Interviewer: A tryptophan on a helix sits among leucines, phenylalanines and a tyrosine at this site on the target, a TIGR03792 family protein from Cyanobacteriota. The binder is a nanobody, numbered sequentially along its chain.

The target sequence is: MVIEWLTFEMAPEHRERFIQADTEIWTAALSQYSGFVSKEIWIDPARENQVTAVIRWSTREAWKSIPGDALEPVAQRFNQALEFDYEMVESREFQVRRFPTTT

The starting nanobody is: QWQLVESGGGLVQAGGSLRLSCTASGFTSSSYNMGWYRQTAGNEREWVAWIWRLGSTYYADSVKGRFTISRDNAKNTVYLQMNSLKPEDTAVYYCAAGEGYYVGLEAADYWGQGTPVTVSS

How are its variants judged?

Designer: Every structure and every verdict on binding is computed, not measured. Each variant carries one mutation and is compared with the template, the best design up to that point.

Interviewer: What does changing the binder's leucine 105 to histidine do to binding?

Designer: It weakens predicted binding greatly. Leu105, in the CDR3 loop, hydrogen-bonds through its backbone to target Glu87. Histidine has the same backbone atoms, yet the variant cannot be placed reliably on the target, so that bond does not explain the loss.

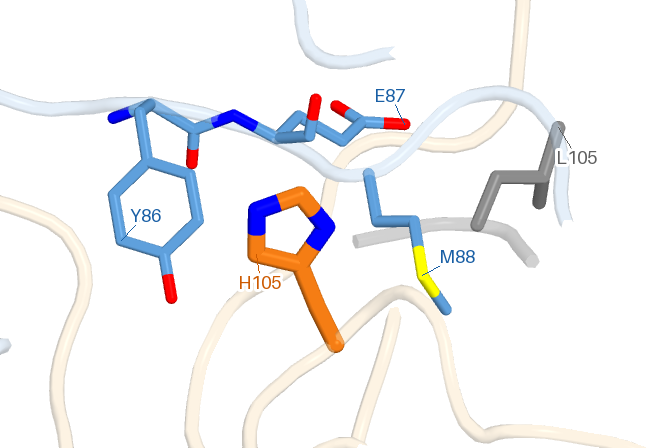
Leucine 105 to histidine, overlaid on the template's pose, with the old side chain gray, the new one orange, and target Tyr86, Glu87 and Met88 blue. The close-ups each come from a single predicted structure, whose polar contacts are dashed; some don't hold up in repeat predictions, and the text doesn't count them.

Interviewer: Does tyrosine 102 to arginine make the nanobody a weaker binder?

Designer: Yes, far weaker in the prediction. Tyr102 of CDR3 nestles among target Leu6, Phe8, Trp26, Phe78, Tyr86 and Met88. With arginine, no dependable complex emerges, probably because burying a charge in this hydrophobic pocket is costly.

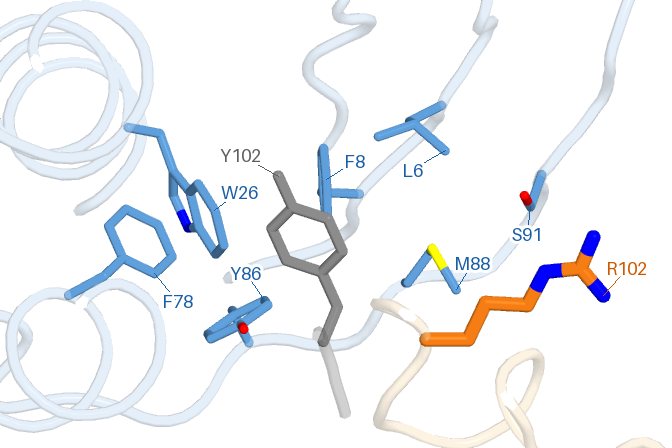
Tyrosine 102 to arginine, overlaid on the template's pose, near target Leu6, Phe8, Trp26 and Phe78.

Interviewer: Is the leucine 105 to valine version a better binder than the template?

Designer: No, it is predicted to be much poorer. Its position on the target is uncertain, and so is the backbone bond to target Glu87. Since valine is also nonpolar, leucine's particular shape may help CDR3 hold its conformation.

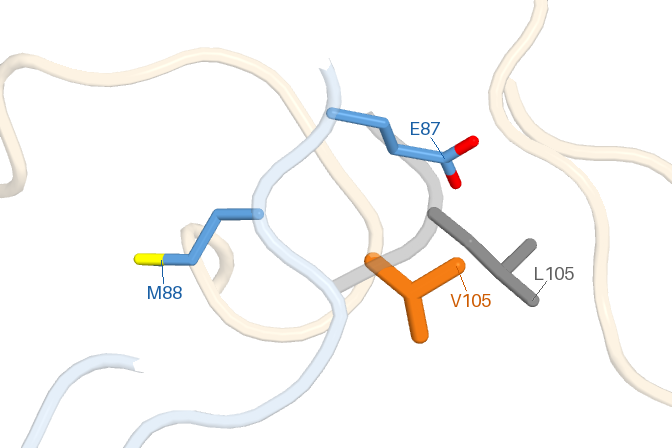
Leucine 105 to valine, beside target Glu87 and Met88.

Interviewer: Describe how the serine 56 to asparagine variant binds compared with the template.

Designer: It is expected to bind far more weakly. Ser56, in CDR2, rests against target Gln76. The variant has no trustworthy bound arrangement, and that modest contact does not account for so large a drop.

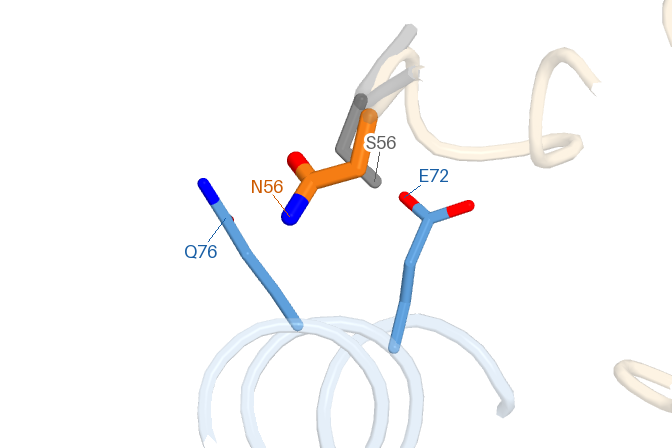
Serine 56 to asparagine, overlaid on the template's pose, near target Glu72 and Gln76.

Interviewer: Could tyrosine 101 to tryptophan boost the binder's affinity?

Designer: Yes, predicted affinity rises. Tyr101 of CDR3 lies against the target's helices at Trp26, Leu71, Glu72 and Ala75. Tryptophan keeps those contacts and reaches Gly68, while binder Gly55 and Ser56 gain hydrogen bonds to target Glu72. The broader ring probably covers this surface better and may help seat CDR2. Trp101 joins the template.

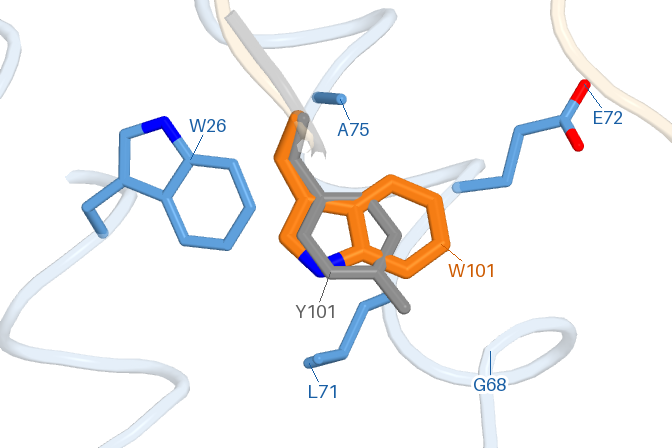
Tyrosine 101 to tryptophan, with target Trp26, Gly68, Leu71, Glu72 and Ala75.

Interviewer: What does valine 103 to lysine do to binding?

Designer: It sharply weakens modelled binding. Val103 of CDR3 touches target Tyr86 and pairs backbone to backbone with Met88, on a strand. Lysine leaves the docking unresolved; a long, charged chain plausibly fits badly in this close approach.

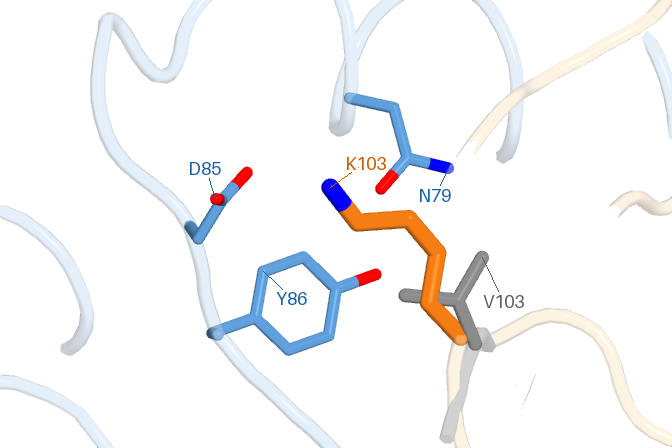
Valine 103 to lysine, near target Asn79, Asp85 and Tyr86.

Interviewer: Does tryptophan 101 to isoleucine make it a weaker binder?

Designer: Yes, much weaker by prediction. The tryptophan spreads across target Trp26 and the helical stretch from Gly68 to Ala75, whereas isoleucine yields no convincing complex. A short, branched side chain presumably cannot replace the flat face that tyrosine and tryptophan both offer.

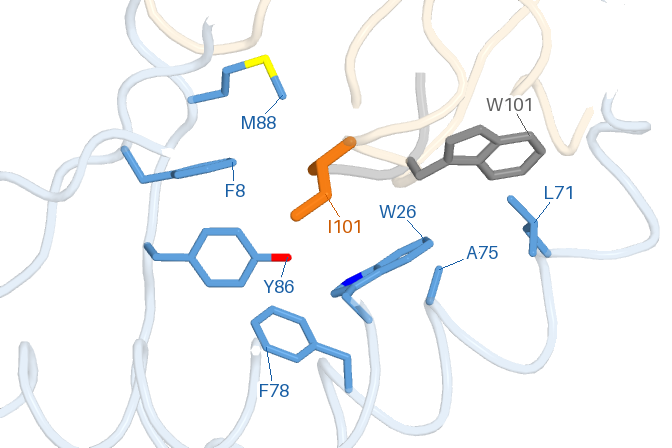
Tryptophan 101 to isoleucine, near target Trp26, Leu71, Ala75 and Phe78.

Interviewer: Is the tyrosine 102 to tryptophan version better than the template?

Designer: No, it is computed to be a far poorer binder. The new ring retains target Leu6, Phe8 and Met88 but loses Trp26, Phe78 and Tyr86. Binder Leu105 also loses its backbone bond to target Glu87. Tryptophan seems too bulky to sit in the pocket as tyrosine does.

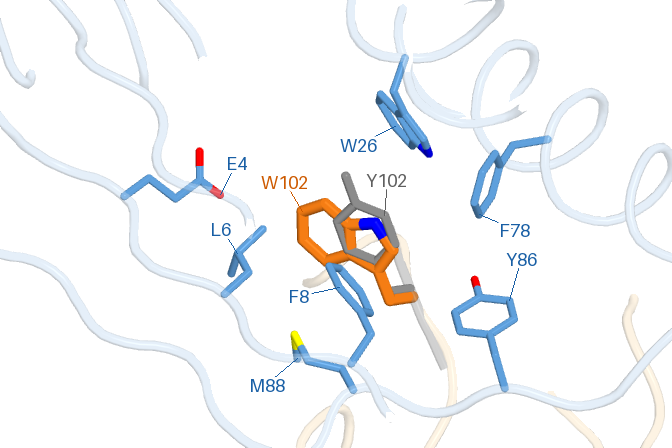
Tyrosine 102 to tryptophan, with target Leu6, Phe8, Trp26, Phe78, Tyr86 and Met88.

Interviewer: Describe how the tyrosine 58 to arginine variant compares.

Designer: It is predicted to bind more tightly. In the template, Tyr58 of CDR2 touches target Asn79 and hydrogen-bonds to its backbone. Arginine does both, adds bonds to the backbones of Leu82 and Phe84, and leans on Tyr86. Its long reach and several hydrogen-bond donors probably suit the carbonyls of this target loop.

Elsewhere, binder Trp52 and Trp101 gain contacts with target Asn79, and binder Arg53 gains a salt bridge to Glu72. In exchange, binder Leu54 leaves target Asp69, and the backbones of binder Gly55 and Ser56 release Glu72. Arg58 is carried forward.

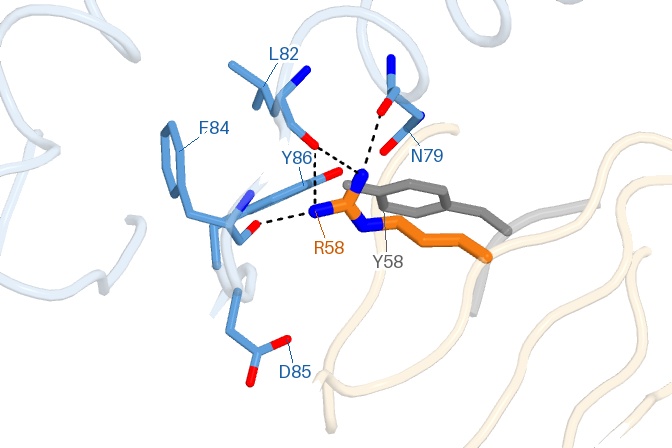
Tyrosine 58 to arginine, with target Asn79, Leu82, Phe84 and Tyr86.

Interviewer: Could valine 103 to phenylalanine boost affinity?

Designer: No, predicted affinity falls steeply. The ring keeps target Tyr86 and reaches Phe8, but the backbone pairing with Met88 disappears. CDR2 contacts shift too: some return, while Arg53 loses its salt bridge to target Glu72. Together with lysine, this suggests that position 103 must stay compact for CDR3 to meet the strand.

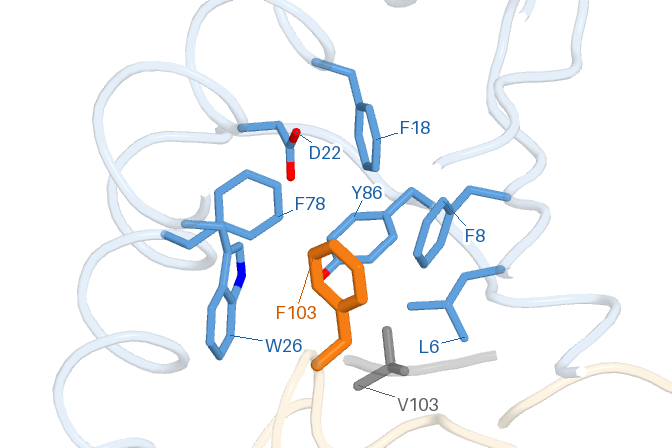
Valine 103 to phenylalanine, with the template overlaid on the variant's pose, near target Phe8, Trp26, Phe78 and Tyr86.

Interviewer: What does leucine 54 to arginine do?

Designer: It weakens predicted binding. At this CDR2 position, both residues touch target Glu72 and bond to it through their own backbone, so the added charge finds no salt bridge despite its acidic surroundings. Binder Arg53 loses its bridge to target Asp69, and binder Tyr102 loses the hydrogen bond it makes to target Trp26 in this template. Those losses may outweigh new backbone bonds from CDR3 to target Tyr86 and Met88.

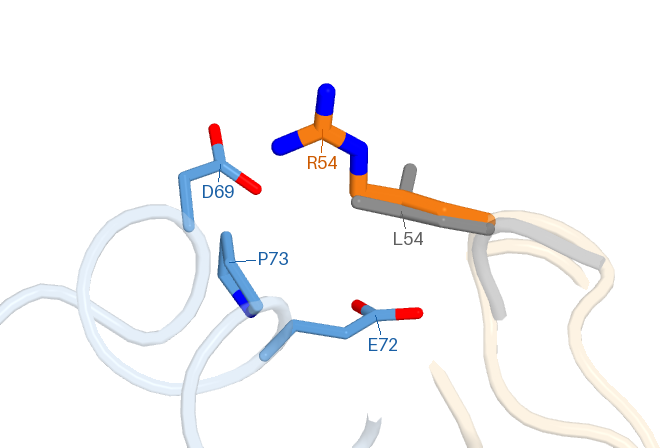
Leucine 54 to arginine, beside target Asp69, Glu72 and Pro73.

Interviewer: Does glutamate 106 to alanine make it a weaker binder?

Designer: No, a stronger one, according to the prediction. In the template, Glu106 of CDR3 lies against target Met88 and Val89. Alanine also touches Glu90 and pairs with the backbone of Met88, while binder Leu105 regains its bond to target Glu87. Removing a negative charge near the target's Glu87 and Glu90 probably lets the loop settle along the strand, and smaller size may help. Ala106 enters the template.

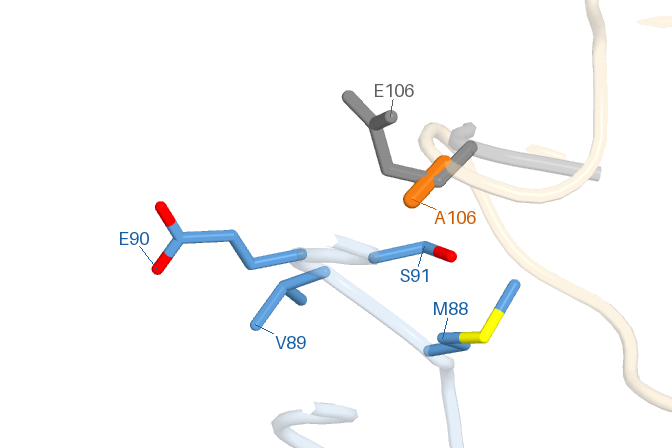
Glutamate 106 to alanine, with target Met88, Val89, Glu90 and Ser91.

Interviewer: Is the alanine 106 to isoleucine version a better binder?

Designer: No, it is modelled as much poorer. Isoleucine touches only target Val89, giving up Glu90 and Met88, backbone bond included. Being uncharged is apparently not enough: a branched side chain likely holds the two backbones apart.

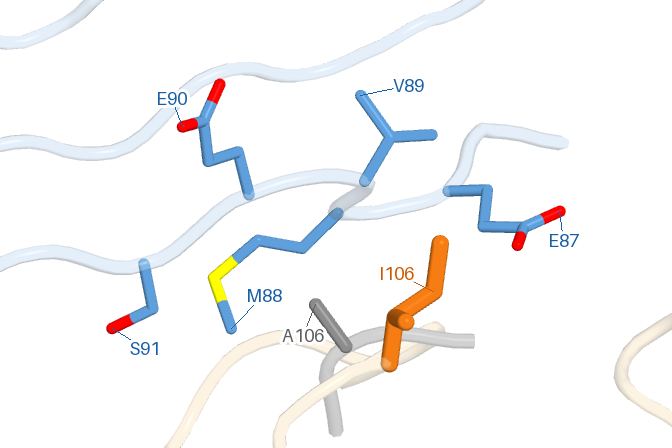
Alanine 106 to isoleucine, alongside target Glu87 through Ser91.

Interviewer: Describe how the serine 56 to phenylalanine variant binds.

Designer: Its predicted binding is about the same as the template's. The ring keeps the contact with target Gln76 and adds Ala75, to no evident benefit, so serine stays. Size alone therefore seems an unlikely explanation for the asparagine result, though that mutation sits in a different template.

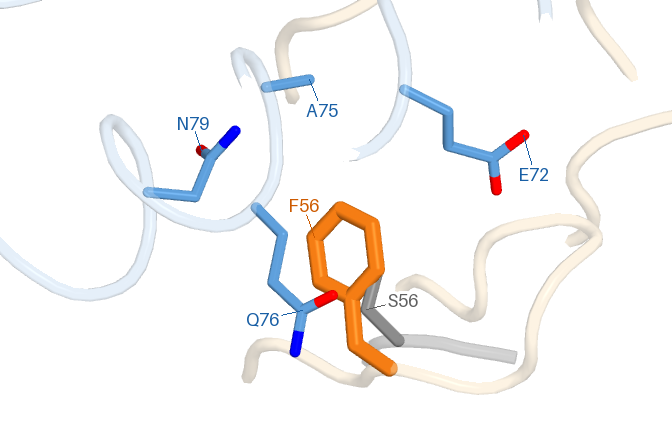
Serine 56 to phenylalanine, near target Glu72, Ala75, Gln76 and Asn79.

Interviewer: Could leucine 54 to alanine boost affinity?

Designer: No, it is expected to stay level. Alanine preserves both the contact and the backbone bond with target Glu72, although binder Arg53 loses its own backbone bond there. Most of the leucine side chain appears dispensable, but without a gain the template keeps it.

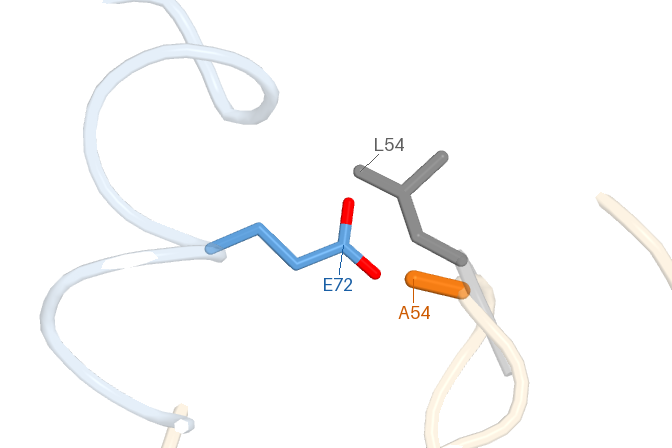
Leucine 54 to alanine, beside target Glu72.

Interviewer: What does tyrosine 102 to isoleucine do to binding?

Designer: It weakens computed binding. Isoleucine still meets target Phe8, Trp26, Phe78 and Tyr86, but misses Leu6 and Met88 and has no hydroxyl to bond with Trp26. Binder Trp101 loses its bond to target Asn79, and new CDR2 contacts along that helix apparently do not compensate. Isoleucine probably suits the pocket's oily lining but underfills it.

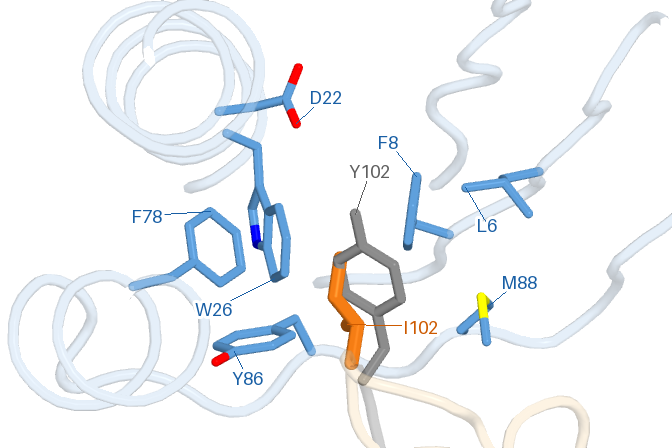
Tyrosine 102 to isoleucine, with target Leu6, Phe8, Trp26, Phe78, Tyr86 and Met88.

Interviewer: Does serine 56 to glutamine make it a weaker binder?

Designer: No, predicted binding is essentially unchanged. Glutamine still touches target Gln76 and adds a hydrogen bond to its backbone. Binder Arg53 loses its backbone bond to target Glu72, and binder Arg58 its packing against Asn79, so the effects may cancel. Serine remains.

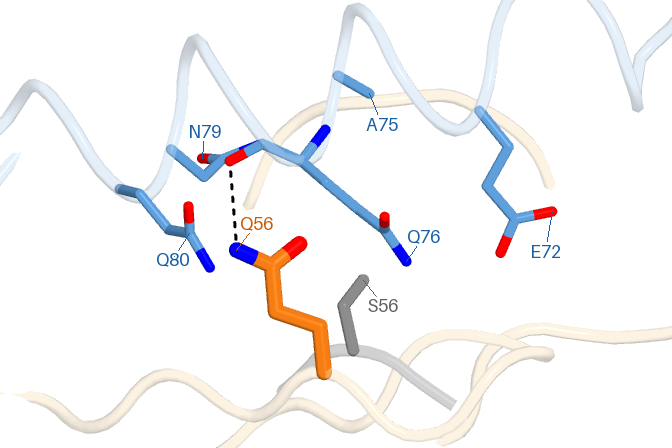
Serine 56 to glutamine, near target Ala75, Gln76, Asn79 and Gln80.

Interviewer: Is the tryptophan 52 to phenylalanine version better than the template?

Designer: No, they are predicted to be on par. Trp52 of CDR2 spans target Glu72 and Asn79, while the smaller ring reaches only Asn79. Binder Arg53 and Leu54 lose their backbone bonds to Glu72, and Ser56 leaves target Gln76. New packing, by binder Trp47 against target Glu87 and by Arg53 against Glu72, may offset this. The template retains tryptophan.

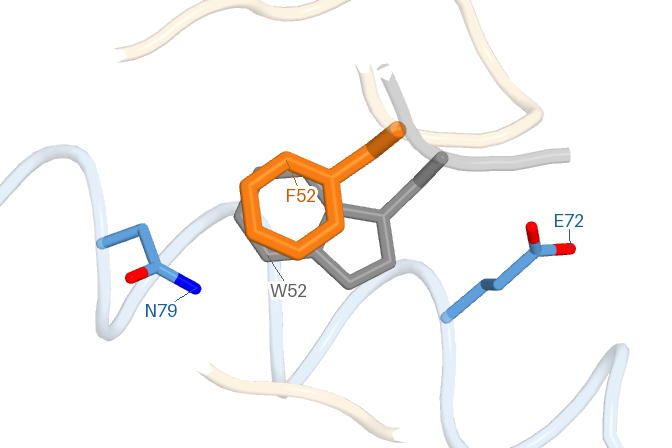
Tryptophan 52 to phenylalanine, with target Glu72 and Asn79.

Interviewer: Which design ranks highest overall?

Designer: The one combining tyrosine 101 to tryptophan, tyrosine 58 to arginine and glutamate 106 to alanine. It is predicted to bind far better than the starting nanobody, with a confidently modelled interface.

Its sequence is: QWQLVESGGGLVQAGGSLRLSCTASGFTSSSYNMGWYRQTAGNEREWVAWIWRLGSTRYADSVKGRFTISRDNAKNTVYLQMNSLKPEDTAVYYCAAGEGWYVGLAAADYWGQGTPVTVSS

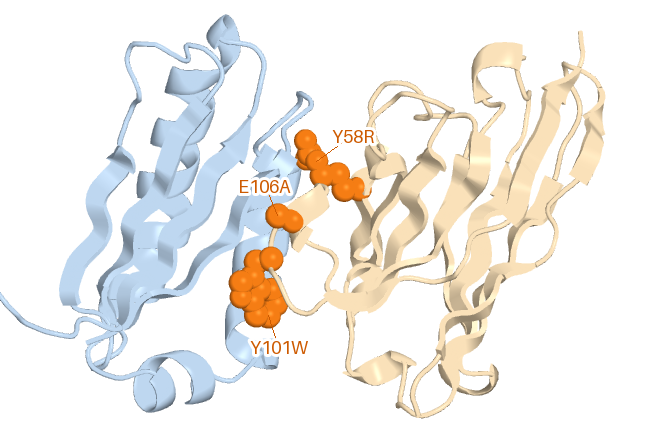
The whole final complex, with the target pale blue, the binder pale orange, and the changed side chains Arg58, Trp101 and Ala106 as orange spheres.

Interviewer: What does this target want from a binder?

Designer: The predictions favor a closely fitted CDR3 with two different aromatics: tryptophan at 101 across the target's helices, and tyrosine at 102 in the hydrophobic pocket beside target Trp26. The loop then pairs with the target's backbone at Met88, doing best with a compact valine at 103, leucine at 105 and a small, neutral alanine at 106.

In CDR2, they favor arginine at 58, bonding to the backbones of target Asn79, Leu82 and Phe84. Binder Arg53 bridges target Asp69 and Glu72, though no variant isolates its contribution. There is some freedom nearby, with phenylalanine tolerated at 52, alanine at 54, and phenylalanine or glutamine at 56.

The predictions disfavor losing the ring at 101, putting a charged, larger or smaller side chain at 102, adding bulk at 103, histidine or valine at 105, and an acidic or branched residue at 106. They also count against asparagine at 56 and arginine at 54, the latter a reminder that a positive charge need not help merely because the target surface is acidic.